Student: The target is a CS domain-containing protein from Trichoplax, with this sequence: MSHFDEKTQIVSSKTEWGLWYQTIDEVFIEINLPPGTKGKDVACKLTATDIQVAVQDQVYIEGKWFSNVVSEDCVWTVEDRKLLRIICQKSVRDPGKGWKSLTKDKYQADVWTMTEMEKKLTLERFQRENPGFDFSGAEVTGNFADGGPKLPER

The starting design is a 63-residue minibinder: SPNSEFVQLFKRLKFKNEKSAIKFYDQLKDMYRKTKEEGEIFEHVSEEDLEYMIKIIDDYLSQ

Computed backbone of the complex, before any changes:
């Protein structure tokens, strides 16, 4: 089965320029561009420690990644609707160490968003560790619940 | 009492409906059968863990 319906499984943190989200392995950035923006108008400097994104000589993002990425695996594209999409692979792929912000100093996920991201990352981890198990009919709750799982009323 | 990470996740699950809970339960029982009858070893979940989780859903289904 191909990857589908990412929108039902994606929790994103909104910013003034678009949004970012993450999986265990990757961080994703989506930037809304001015109409008429072409790939040549975009400058992405994506190193292991630093991100700088400029569009038509205006700086949209500049800072240090929350945690290091693998610069050789960073890719970006400009899509028909003037959307800049950036995908970078995380150097540290620890399910328990989800990114709390895109950069060390800015673009923090709010408490609700971070909580939902951590639930999704937790479930992703267990899917990987237990590939024969189907968790699709359940969702992860916040803290440990007394007496076990939440089962529907009979 | 089991304290594995798998059991800790199980305790945090919220099942959408009874059908989803039964599907999960059937998967647990299949793993348990494989451990008991076929000697299969699962890295992340022990026989004791499976017994614990199965019992919780067993009790739910018998209400």
């Amino acid at each position: 089965m191909s990857h589908f319906d990412e929108k039902t499984q994606i929790v994103s943190s909104k910013t003034e320029w678009g949004l970012w989200y993450q999986t265990i392995d990757e961080v994703f950035i989506e930037i809304n561009l001015p109409p008429g923006t072409k790939g040549k108008d975009v400058a992405c400097k994506l190193t292991a420690t630093d991100i700088q994104v400029a569009v038509q000589d205006q700086v949209y993002i500049e800072g240090k990644w929350f945690s290091n990425v693998v610069s050789e695996d960073c890719v970006w594209t400009v899509e028909d609707r003037k959307l800049l999409r950036i995908i970078c692979q995380k150097s540290v792929r620890d399910p328990g160490k989800g990114w709390k912000s895109l950069t060390k100093d800015k673009y923090q996920a709010d408490v609700w968003t971070m909580t939902e991201m951590e639930k999704k990352l937790t479930l992703e981890r267990f899917q990987r560790e237990n590939p024969g198990f189907d968790f699709s009919g359940a969702e992860v709750t916040g803290n440990f619940a007394d007496g076990g799982p939440k089962l529907p009323e009979r | 009492s089991p304290n594995s990470e798998f059991v800790q996740l199980f305790k945090r699950l919220k099942f959408k409906n009874e059908k989803s809970a039964i599907k999960f339960y059937d998967q647990l029982k299949d793993m348990y059968r494989k451990t008991k009858e076929e000697g299969e070893i699962f890295e992340h979940v022990s026989e004791e863990d499976l017994e614990y989780m199965i019992k919780i859903i067993d009790d739910y289904l018998s209400q």

What does the site look like?

Tutor: It includes a target helix bearing Arg125 and Phe126, a loop with Phe133 and Phe135, a short strand from Ala138 to Val140, and a loop running on to Arg154. The binder meets it with three helices and a short strand. Every residue we discuss above 100 is the target's, and the others are the binder's. All structures and outcomes here are computer predictions, not measurements.

Student: Is the R12D variant predicted to out-bind the starting design?

Tutor: No, it falls short. Arg12, in helix 1, lies against Val140 and hydrogen-bonds to the backbone of Thr141 and Gly142. Aspartate keeps only the bonds from its own backbone to Thr141, probably because it lacks arginine's reach and donor groups. The starting design remains the incumbent, our best so far.

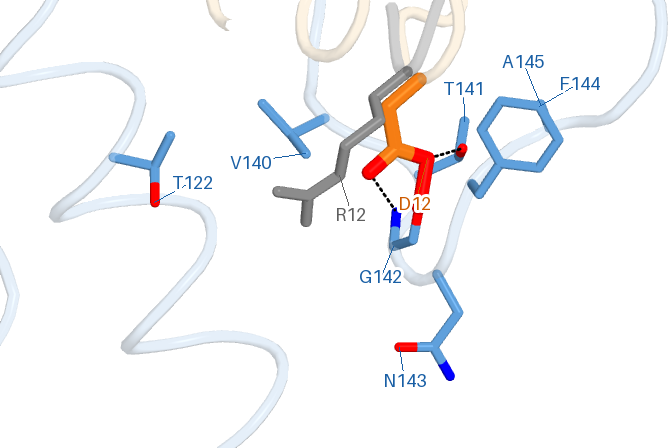
R12D near target Val140, Thr141 and Gly142, with the old side chain gray, the new one orange and target residues blue. Dashes in these pictures mark polar contacts in a single prediction; some don't hold up in repeat predictions, and the text doesn't count them.

Student: Are F15G, Q27N and L28D together likely to strengthen binding?

Tutor: No, they are predicted to weaken it greatly. Phe15, on the strand, rests against Ala138, Pro149 and Leu151, while Gln27 and Leu28 in helix 2 meet Phe133. The variant cannot be placed reliably. Removing a ring and putting a charge beside Phe133 could both hurt, but their effects are not separable here.

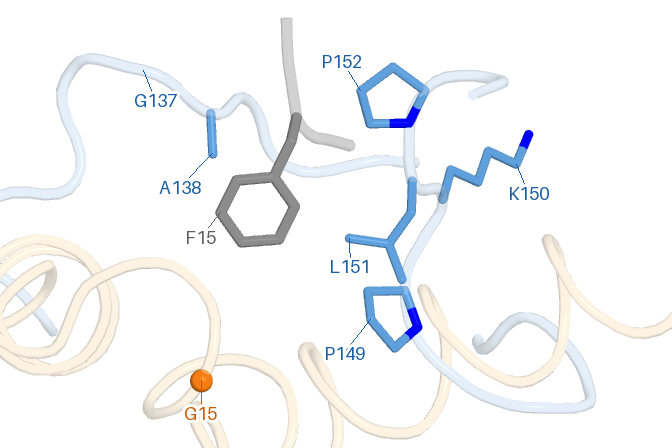
F15G laid onto the earlier pose, near target Ala138, Pro149 and Leu151.

Student: In the model, do L9F, K14E and Q27E tighten or loosen the complex?

Tutor: They tighten the modelled complex, and all three pass into the new incumbent. In helix 1, Leu9 touches Phe126 and Phe135; the larger Phe9 also reaches Thr122, Leu123 and Val140. On the strand, Glu14 loses Thr141 but keeps its backbone bond with Glu139 and its contact with Lys150, whose charge it complements. Glu27 stops packing against Asp134 but still bonds to its backbone. Fuller nonpolar packing by Phe9 is a plausible explanation, though no substitution is tested alone.

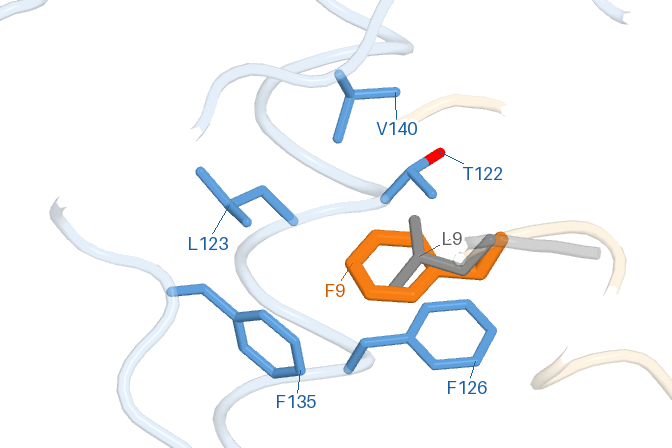
L9F among target Thr122, Leu123, Phe126, Phe135 and Val140.

Student: How would you classify the predicted effect of E5Y, R12G and K16Q on affinity?

Tutor: Strongly affinity-reducing, by prediction. In helix 1, Tyr5 touches Arg125 but cannot replace Glu5's salt bridge to it, and Gly12 gives up arginine's contacts with Val140 and Phe144. In the loop after the strand, Gln16 keeps Gly137 but loses Glu139. The cost may be shared among these losses.

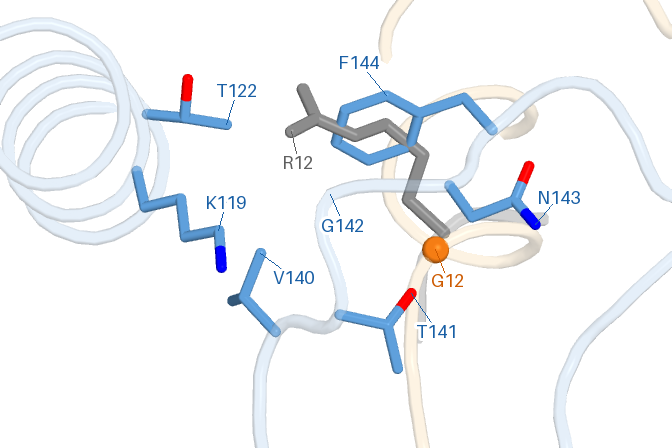
R12G beside target Val140, Thr141 and Phe144.

Student: Can L13R out-bind the incumbent in the prediction?

Tutor: No, it is predicted to fall short. Leu13, on the strand, sits against Phe135 and Ala138. Arginine keeps Phe135 and gains a salt bridge with Asp134, but loses Ala138. Meanwhile Phe9 loses Val140, and Arg12's backbone bonding shifts from Thr141 to Glu139. The new charge pair apparently does not repay that rearrangement.

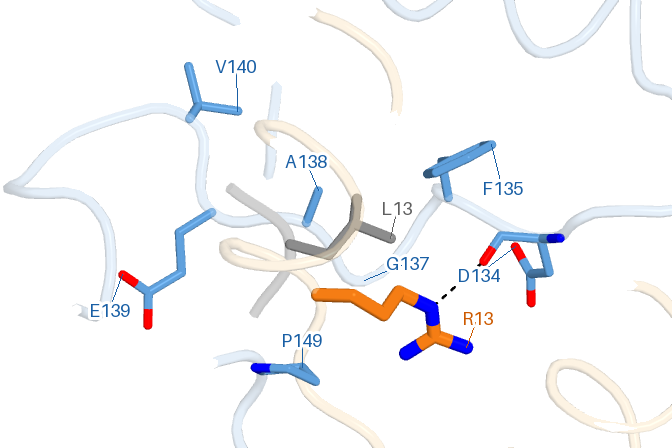
L13R near target Asp134, Phe135 and Ala138.

Student: Is L13M likely to strengthen binding?

Tutor: No, much weaker binding is expected. Methionine retains Phe135 and the backbone bond with Lys150 but loses Ala138, and Lys16 no longer rests on Gly137. These modest changes hardly explain so large a drop, though they suggest that leucine's shape matters beyond its being nonpolar.

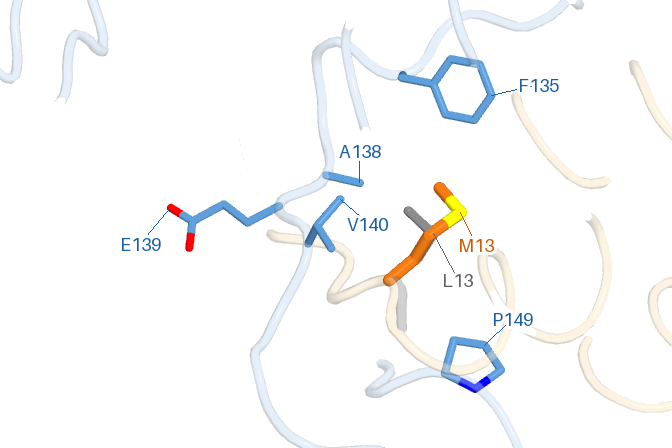
L13M beside target Phe135 and Ala138.

Student: Do F10D, E14I and Y60H tighten or loosen the modelled complex?

Tutor: They loosen it severely in the model, leaving no dependable pose. In the incumbent, Phe10 in helix 1 covers Pro149, Glu14 meets Lys150, and Tyr60 in helix 3 lies along Leu151, Pro152 and Arg154. All three face the same target loop, which may lose both nonpolar cover and a favorable charge.

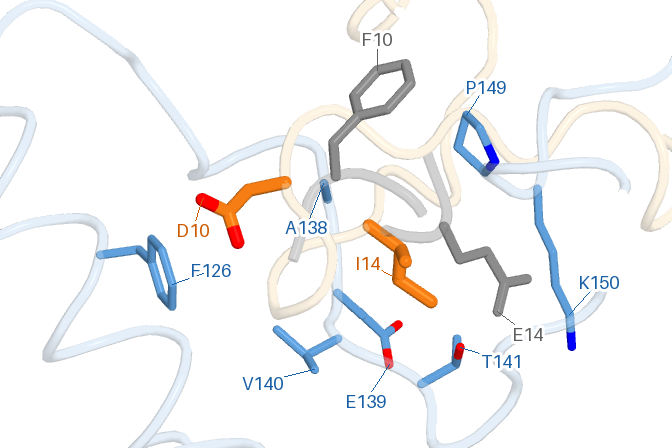
E14I and F10D laid onto the earlier pose, near target Glu139, Pro149 and Lys150.

Student: Is the variant with E5I, F9H and K11V predicted to be affinity-enhancing, affinity-reducing or neutral?

Tutor: Sharply affinity-reducing, as computed. These helix 1 substitutions remove the charge that pairs with Arg125, put a more polar ring in Phe9's largely nonpolar surroundings, and replace the lysine touching Gly148. Isoleucine and valine may also strain the helix. Without a trustworthy pose, these remain guesses.

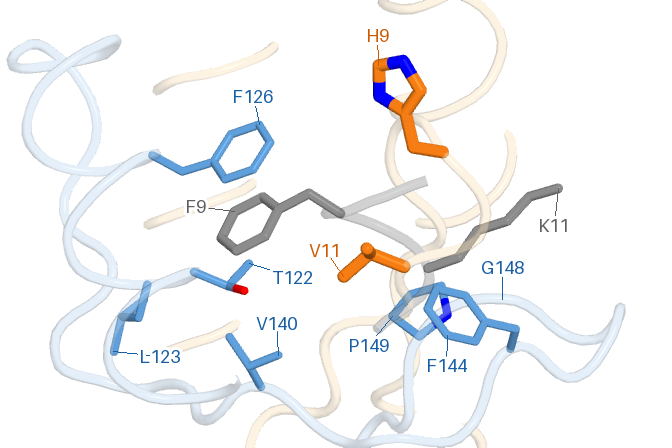
K11V and F9H laid onto the earlier pose, near target Leu123, Phe126 and Gly148.

Student: Might Q8R, R12L and E27A together out-bind the incumbent?

Tutor: No, predicted binding falls far short. Gln8 in helix 1 only grazes Phe144, but the Arg12 and Glu27 side chains hydrogen-bond to the backbone of Thr141 and Asp134, respectively. Leucine and alanine cannot do that, which may contribute, although the variant's own contacts are uncertain.

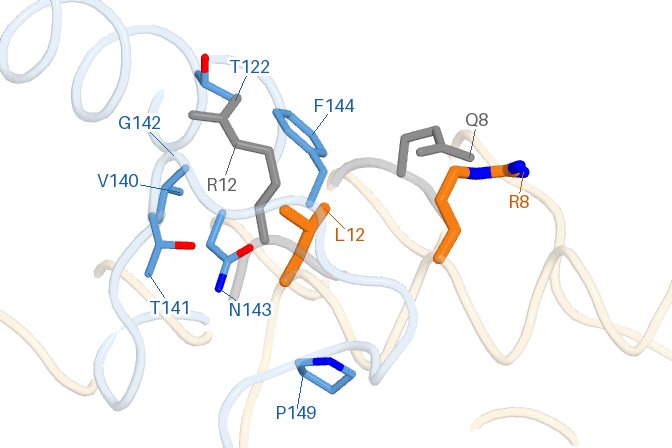
R12L and Q8R laid onto the earlier pose, near target Val140, Thr141 and Phe144.

Student: Is L28A likely to strengthen binding?

Tutor: Yes, stronger binding is predicted, and this variant becomes the incumbent. Leu28 in helix 2 touches Phe133, and so does Ala28, so the contacts do not explain the gain. Perhaps the small, helix-favoring alanine lets the target's ring settle more comfortably.

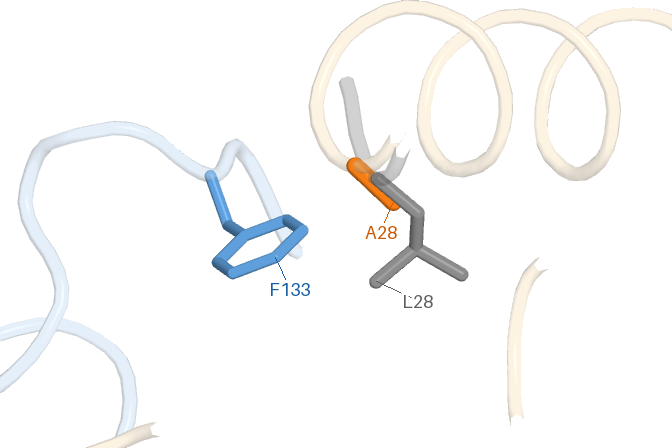
L28A beside target Phe133.

Student: In the model, do Q8L, K11L and A28M tighten or loosen the complex?

Tutor: They loosen the modelled complex considerably. Position 8 has no lasting target contact either way. Leu11 merely brushes Pro149, whereas Lys11 rests on Gly148, and Met28 still meets Phe133. Elsewhere, the salt bridges from Arg12 to Glu118 and Glu18 to Arg154 disappear, as does Ile56's contact with Pro149, suggesting a broader shift in fit.

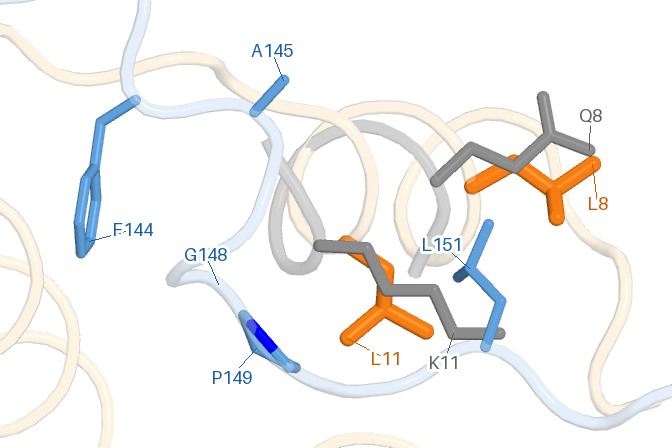
K11L and Q8L near target Phe144, Gly148 and Pro149.

Student: How would you classify F6I for predicted affinity?

Tutor: About neutral, so the incumbent keeps Phe6. That helix 1 ring touches Phe126, Asn130, Phe133 and Phe135, while isoleucine reaches only Phe126. However, Glu5 gains contact with Phe126 and Leu13 with Ala138, which may compensate.

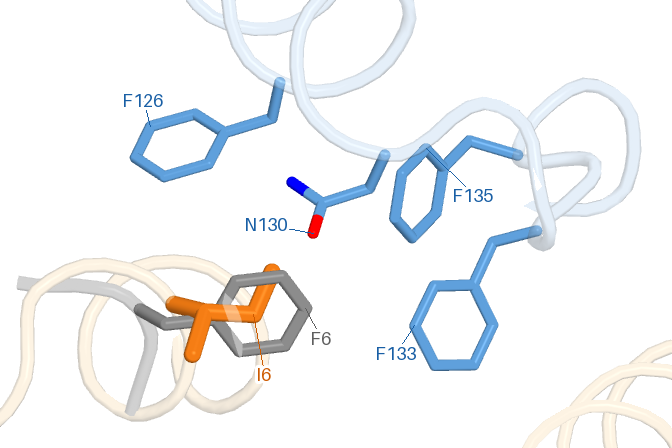
F6I among target Phe126, Asn130, Phe133 and Phe135.

Student: Is the variant with K11P, E14Y and K16Q expected to out-bind the incumbent?

Tutor: No, it is expected to fall far short, and no convincing pose emerges. The original residues touch Gly148, Lys150, Gly137 and Glu139. Proline could distort the end of helix 1, while the other substitutions remove charges complementary to Lys150 and Glu139. None can be blamed individually.

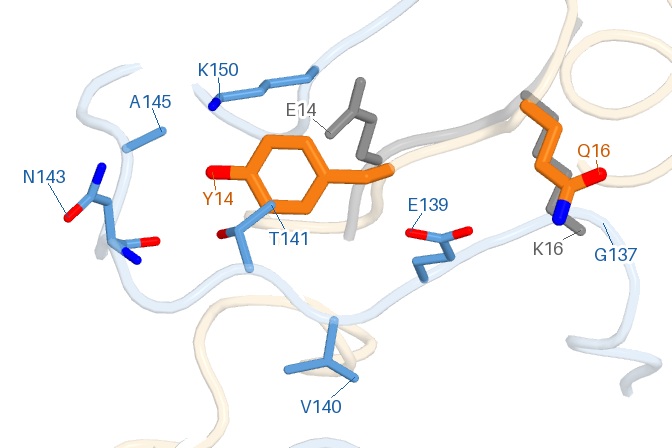
E14Y and K16Q laid onto the earlier pose, near target Gly137, Glu139 and Lys150.

Student: Is F15N likely to strengthen binding?

Tutor: No, it is predicted to weaken it drastically, leaving the binder's placement unresolved. Phe15 spans Ala138, Pro149 and Leu151, linking the target's strand and the following loop. Small, polar asparagine presumably cannot fill that nonpolar space. This fits the earlier variant containing F15G, and here the position is isolated.

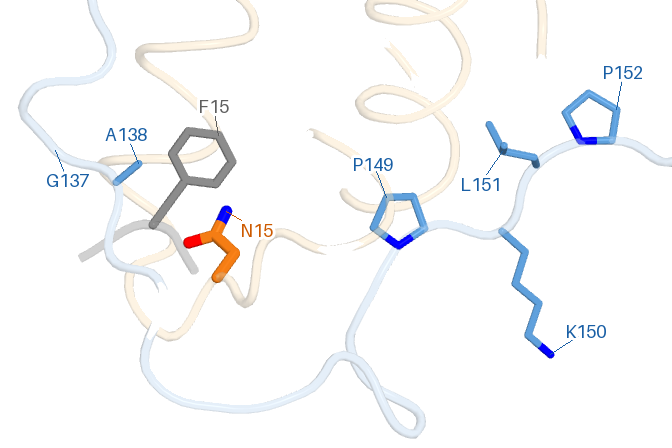
F15N near target Ala138, Pro149 and Leu151.

Student: Does L13V tighten or loosen the computed complex?

Tutor: The computed complex is far looser. Valine preserves the backbone bond with Lys150 but no longer reaches Phe135, and Glu14 now lies near the similarly charged Glu139. Taken with arginine and methionine, this suggests that position 13 needs leucine's particular length and branching.

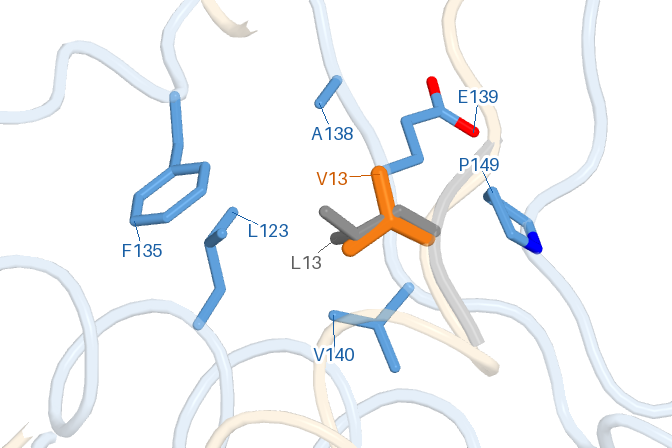
L13V near target Phe135, Ala138 and Glu139.

Student: How would you classify F6W, L13I and N17I together?

Tutor: As strongly affinity-reducing in the prediction, with no reliable structure of the complex. Tryptophan may crowd the target's rings around position 6, and isoleucine changes the branching that faces Phe135. Loop residue Asn17 only skims Pro152 beforehand. The result fits the sensitivity of position 13 without proving it responsible.

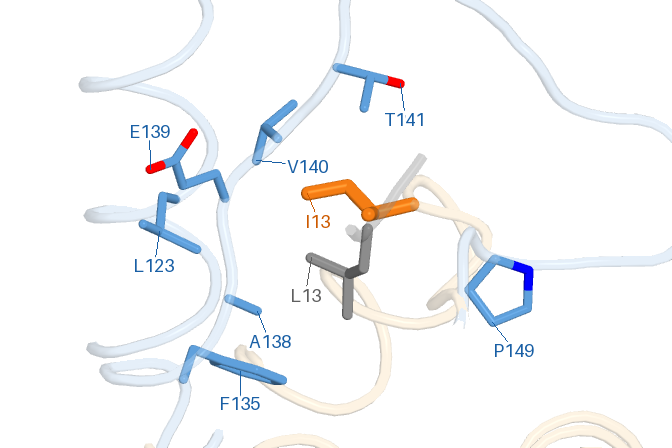
L13I laid onto the earlier pose, near target Phe135, Ala138 and Val140.

Student: Can E18D out-bind the incumbent in the model?

Tutor: No, its modelled binding falls short. Asp18 in helix 2 keeps glutamate's salt bridge with Arg154, but Gln63's backbone bond to Arg154 is lost, Lys16 separates from Gly137, and Glu14 approaches the negative Glu139. The shorter side chain may hold the bridge at the expense of the surrounding fit.

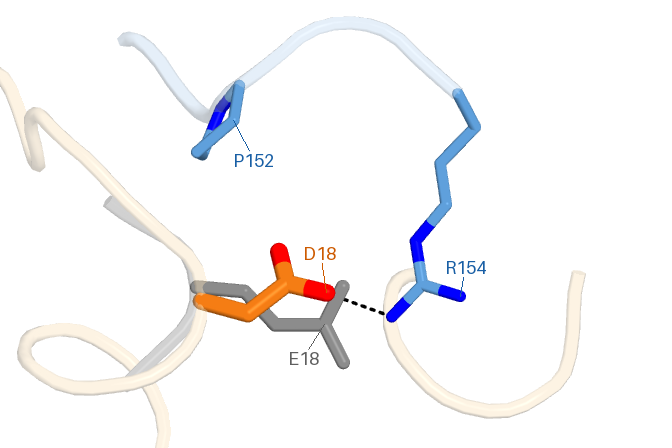
E18D beside target Pro152 and Arg154.

Student: Which design is best overall?

Tutor: The one carrying L9F, K14E, Q27E and L28A, which has a confidently modelled interface and is predicted to bind far better than the start: SPNSEFVQFFKRLEFKNEKSAIKFYDEAKDMYRKTKEEGEIFEHVSEEDLEYMIKIIDDYLSQ

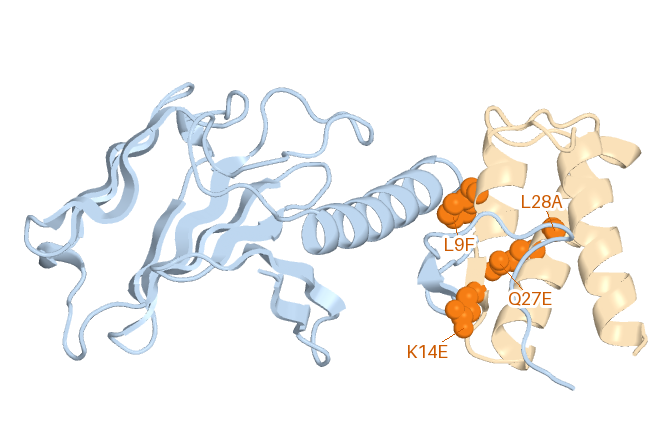
The whole final complex, with the target pale blue, the binder pale orange and side chains that differ from the start as orange spheres.

Student: What does this target want from a binder?

Tutor: The predictions favor a closely fitted nonpolar center: an aromatic ring at 15 against Ala138, Pro149 and Leu151, and leucine at 13 against Phe135. Phe9 fills the space by Leu123, Phe126 and Val140, though its gain comes jointly with Glu14 and Glu27. Beside Phe133, alanine is preferred to leucine at 28, and position 6 tolerates isoleucine.

Around that center, the favored design bonds to the target through the backbone of residues 12 to 16 and uses long charged side chains, Arg12 toward Glu118 and Thr141, and Glu18 toward Arg154. Glu5, Phe10, Lys11, Lys16 and Tyr60 seem worth keeping, though they change only in combinations. The predictions argue against aspartate at 12 or 18, a small or polar residue at 15, and even conservative replacements for Leu13.